# Editing a nanobody against a NifU domain protein

The target is the NIF system FeS cluster assembly NifU C-terminal domain-containing protein from Microbacterium.

Target sequence: MTTTLDDLQKMLSVDGYTLSVETDQDRTNAVITAGEGICSDCLVPKVVLTGMLAKALDVPADKISLEYPDDQTH

Starting nanobody, numbered sequentially rather than by an antibody scheme: EVQLVESGGGLVQPGGSLTLSCAASGFTISEAYMAWYRQAPGKKRELVAGVDDDGETLYMDSVKGRFTISRDNAKNSVYLQMNSLRAEDTAVYYCAAIILTGRIREYWGQGTLVTVSS

Every structure, gain, loss and neutral effect described here is computed, not measured.

## Design 1: E106T

With the starting nanobody as the reference, how would predicted binding shift if the binder took on E106T in CDR3?

Result: It would probably strengthen. E106 grazes the target's loop residues V44 and P45, while T106 grazes only V44. No contact is gained, so the benefit may come from removing a long, charged side chain from beside a nonpolar patch. This design becomes the reference.

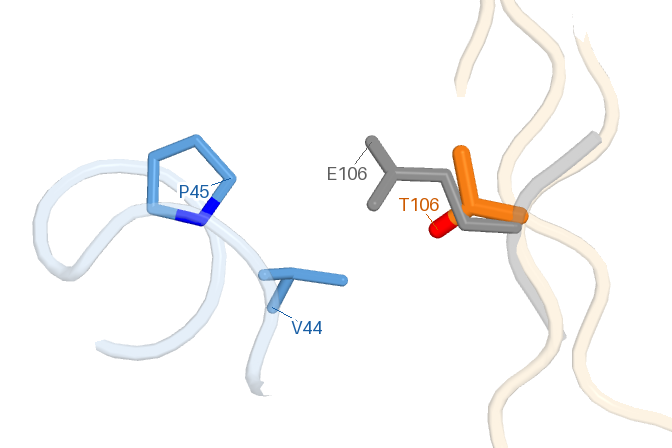
E106T beside target V44 and P45, with the old side chain in gray, the new one in orange and target residues in blue. These views use one predicted model apiece and draw its polar contacts as dashes; the text follows the consensus of the predictions, so the two can differ.

## Design 2: Y33T

Is the Y33T variant, edited in CDR1, predicted to improve on the reference?

Result: No, it is a large step backward. Y33 rests against V48 on a target helix, whereas T33 only brushes target V48 and M52. The short, branched threonine seems a poor substitute for a broad ring on this hydrophobic surface. The reference keeps Y33.

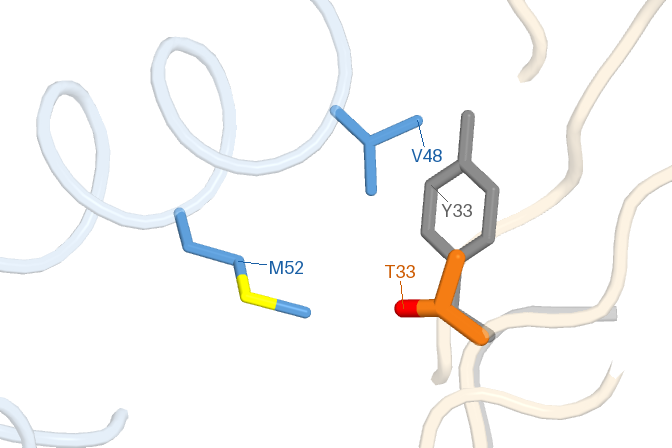
Y33T with target V48 and M52.

## Design 3: T101D

What is the verdict on T101D in CDR3: a help, a hindrance, or neither for predicted binding?

Result: A help. Neither threonine nor aspartate makes lasting contact with the target here, so the contacts do not explain the gain. An effect on loop shape or overall charge is possible. T101D joins E106T in the reference.

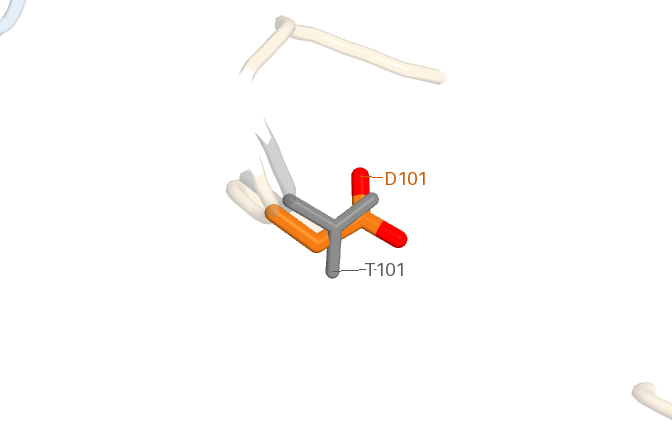
T101D, with no target residue near enough to be drawn.

## Design 4: L58F

How would modelled binding shift if the binder took on L58F in CDR2?

Result: It would probably strengthen. Both leucine and phenylalanine lie against the target's helical V47. Since the partner is unchanged, a reasonable inference is that the wider aromatic face covers this valine more fully. The reference now carries E106T, T101D and L58F.

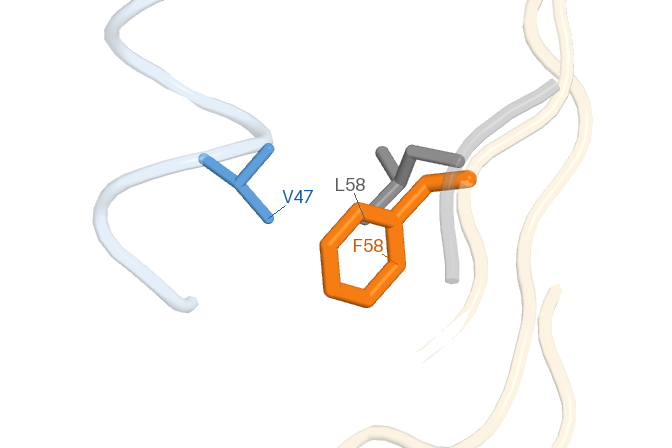
L58F beside target V47.

## Design 5: I98L

Is the I98L variant, edited in CDR3, predicted to be an improvement on the reference?

Result: No, it is a major setback. I98 nestles against target V44 and V48, but the leucine variant cannot be placed reliably on the target, so its contacts are unknown. The two side chains have the same size and similar hydrophobicity, which suggests that the position of the branch matters. I98 stays.

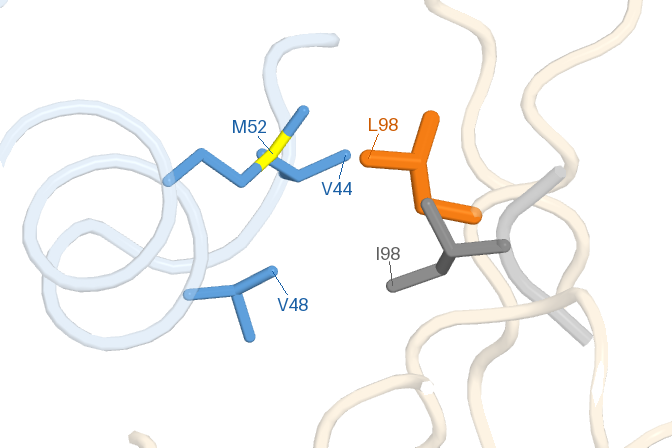
I98L with target V44, V48 and M52.

## Design 6: T106Q

Is T106Q in CDR3 expected to be a help, a hindrance, or neither for binding?

Result: A hindrance. T106 skims target V44, and Q106 skims both V44 and P45, as the original glutamate does. Glutamine is uncharged, so threonine's advantage probably involves its compact shape and not just the absence of charge. The reference retains T106.

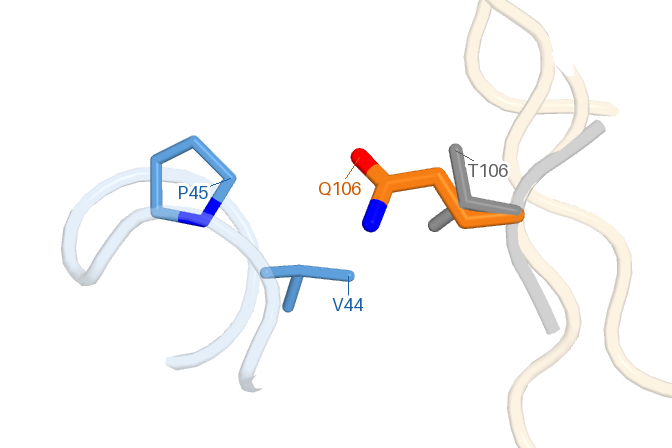
T106Q beside target V44 and P45.

## Design 7: R103Y

How would predicted binding change if the binder's CDR3 took on R103Y?

Result: It would likely weaken. R103 does two jobs on a target helix, leaning on V14 and forming a salt bridge with D15. Tyrosine keeps the V14 contact but has no positive charge to offer D15, which plausibly accounts for the loss. The edit is dropped.

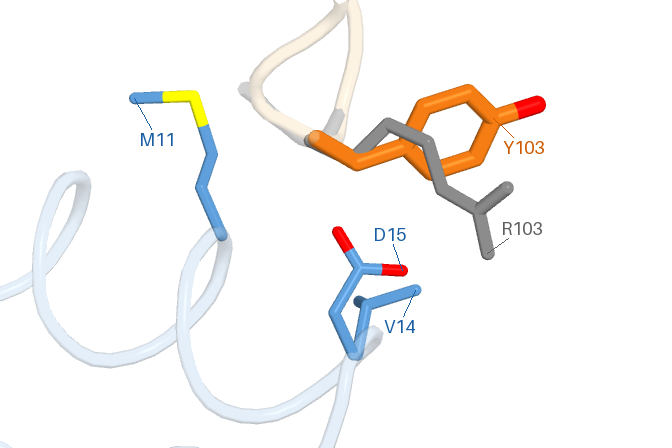
R103Y with target M11, V14 and D15.

## Design 8: T106F

Is the T106F variant, edited in CDR3, predicted to improve on the reference?

Result: No, it falls far behind. Phenylalanine presses against target V44, which threonine only grazes, so closer contact does not guarantee a better design. Taken with glutamate and glutamine, this suggests that larger side chains fit poorly beside the target loop. T106 stays.

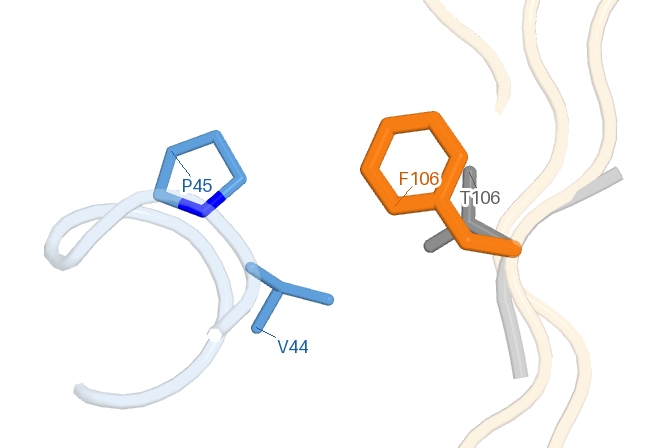
T106F beside target V44 and P45.

## Design 9: G102I

What is the verdict on G102I in CDR3: a help, a hindrance, or neither for modelled binding?

Result: Neither, really. G102 lightly touches target M11 and V14. Isoleucine adds an equally faint touch on target K10, and the binder's I104 settles against M11. These additions apparently bring little net benefit, and the reference is unchanged.

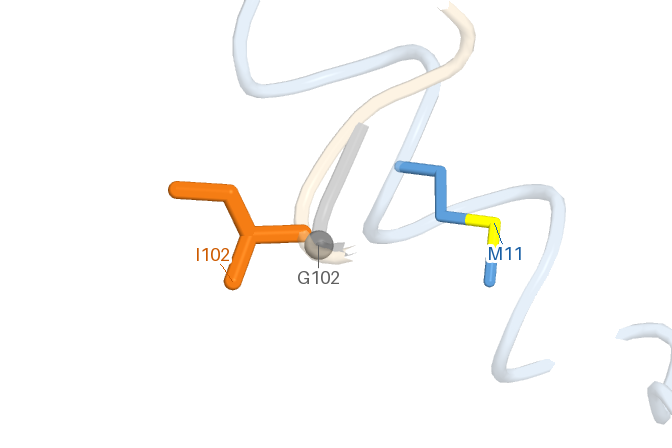
G102I beside target M11.

## Design 10: G102F

How would predicted binding shift if the same CDR3 position took on G102F?

Result: It would probably not shift. Glycine's glancing contacts with target M11 and V14 give way to a ring resting on V14, and binder I104 again meets M11. The position seems to tolerate hydrophobic bulk without rewarding it. The reference keeps G102.

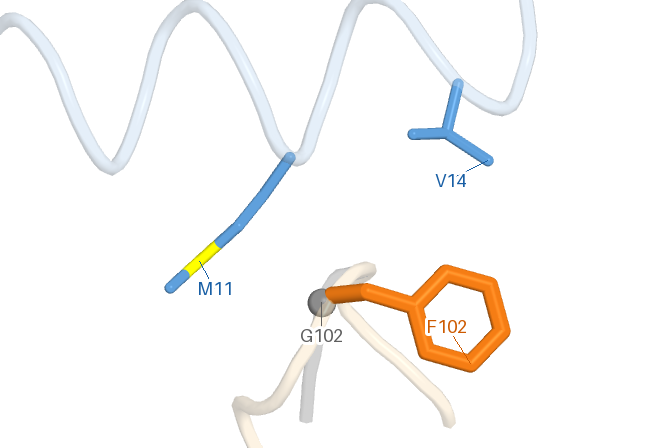
G102F with target M11 and V14.

## Design 11: R103F

Is the R103F variant, edited in CDR3, predicted to be an improvement on the reference?

Result: No, it is a step backward. Phenylalanine preserves arginine's contact with target V14 but loses the salt bridge to D15. The binder's R105 pairs with D15 instead, yet this apparently cannot replace an arginine at position 103. The edit is set aside.

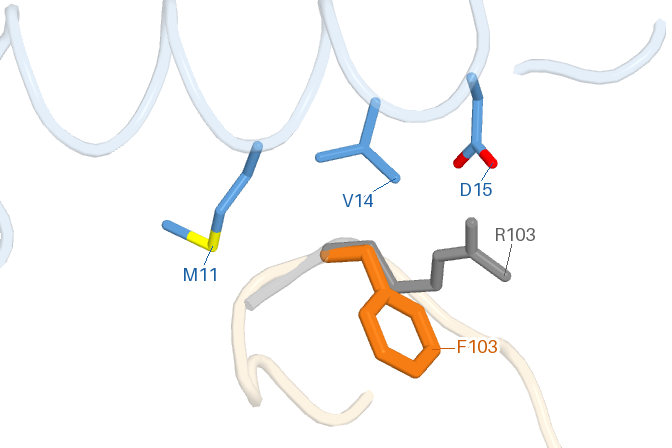
R103F with target M11, V14 and D15.

## Design 12: L100N

Is L100N in CDR3 expected to help binding, hinder it, or do neither?

Result: It is predicted to hinder it severely. L100 spans target M11 and M52, while asparagine holds only M11. Binder I104 also picks up target M52 and loses L12. A polar amide probably suits the space between two methionines poorly, and the disturbance seems to spread to nearby packing. L100 stays.

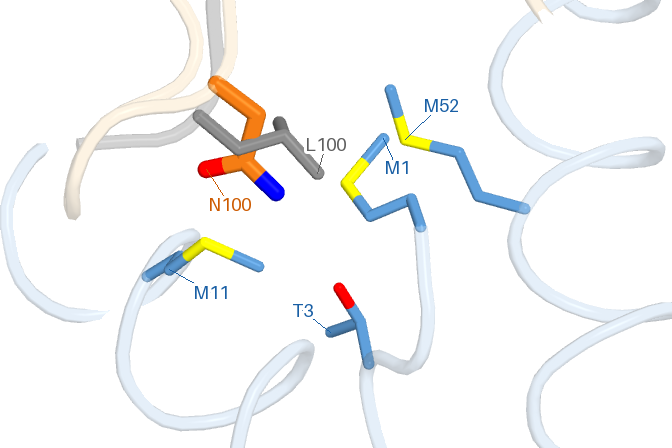
L100N with target M1, T3, M11 and M52.

## Design 13: I104H

How would computed binding shift if the binder took on I104H in CDR3?

Result: It would likely weaken sharply. I104 sits against the target's helical L12, whereas the histidine variant yields no trustworthy binding arrangement from which to read contacts. A flat, polar ring may be ill suited to this hydrophobic site. The reference retains I104.

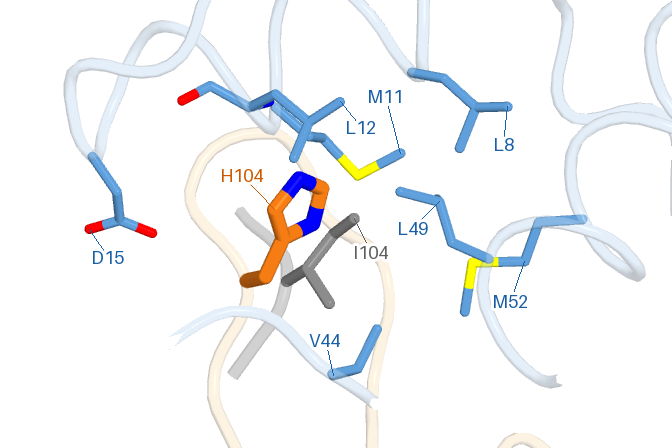
I104H laid onto the reference's pose, with target L8, M11, L12, D15, V44, L49 and M52.

## Design 14: Y33M

Is the Y33M variant, edited in CDR1, predicted to improve on the reference?

Result: No, it loses ground. Methionine meets target V48 as tyrosine does, and binder F58 now reaches V48 too. The contacts alone do not explain the decline, though a flexible chain may cover the valine less well than a rigid ring. Y33 stays.

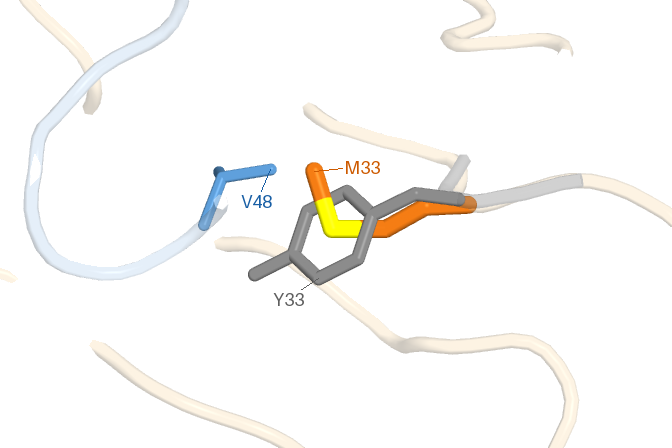
Y33M beside target V48.

## Design 15: R103W

What is the verdict on R103W in CDR3: a help, a hindrance, or neither for predicted binding?

Result: A serious hindrance. Like the other aromatic replacements, tryptophan remains against target V14 and gives up the salt bridge to D15. Its greater bulk may explain the larger penalty, although the contacts do not show this. The reference keeps R103.

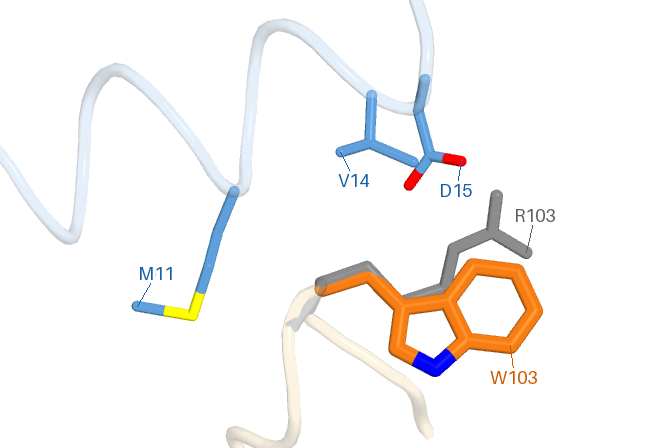
R103W with target M11, V14 and D15.

## Design 16: Y33G

How would modelled binding shift if the binder's CDR1 took on Y33G?

Result: It would likely weaken. Glycine loses tyrosine's hold on target V48 and makes no stable contact of its own. Binder F58 gains packing against V48, and binder D54 against target K55, which may soften the loss. Threonine costs more, albeit against an earlier reference, so size is probably not the only factor here. The edit is not kept.

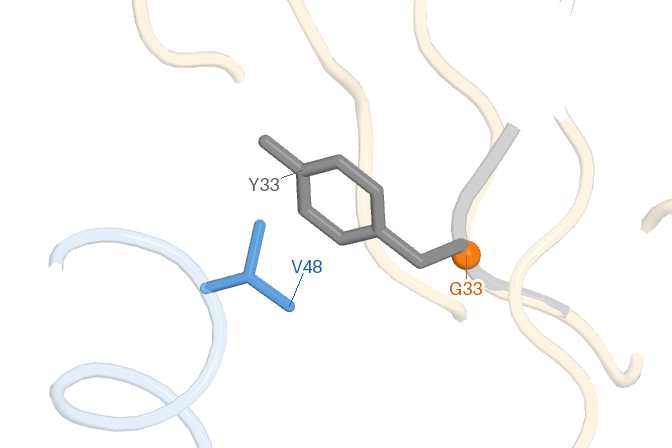
Y33G beside target V48.

## E106T, T101D and L58F together

The best design overall is design 4, which carries these three edits and is predicted to bind far better than the starting nanobody.

Final sequence: EVQLVESGGGLVQPGGSLTLSCAASGFTISEAYMAWYRQAPGKKRELVAGVDDDGETFYMDSVKGRFTISRDNAKNSVYLQMNSLRAEDTAVYYCAAIILDGRIRTYWGQGTLVTVSS

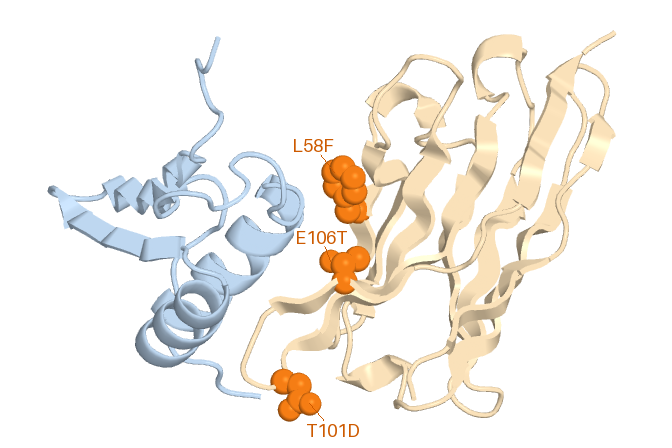
The whole final complex, with the target in pale blue, the binder in pale orange and the side chains from L58F, T101D and E106T as orange spheres.

## What this target wants from a binder

The predictions favor well-fitted hydrophobic side chains in CDR3: I98 against target V44 and V48, L100 between target M11 and M52, and I104 against target L12. Polar replacements at 100 and 104 are very costly, as is even the conservative change to leucine at 98. Aromatic rings are preferred nearby, with binder Y33 on target V48 and binder F58 on target V47.

Charge pairing accompanies this packing. Binder position 103 favors arginine, which serves both target V14 and D15. In the modelled complex, CDR2 residues D52, D53 and D54 form salt bridges with target K55, and framework residues Y37 and L47 rest on target P45, although no edit tests these positions.

At the margins, the predictions favor a compact threonine at binder position 106 and aspartate at 101, while added bulk at 102 makes little difference. They argue against larger side chains at 106, against removing the ring at 33, and against trading the charge at 103 for an aromatic ring.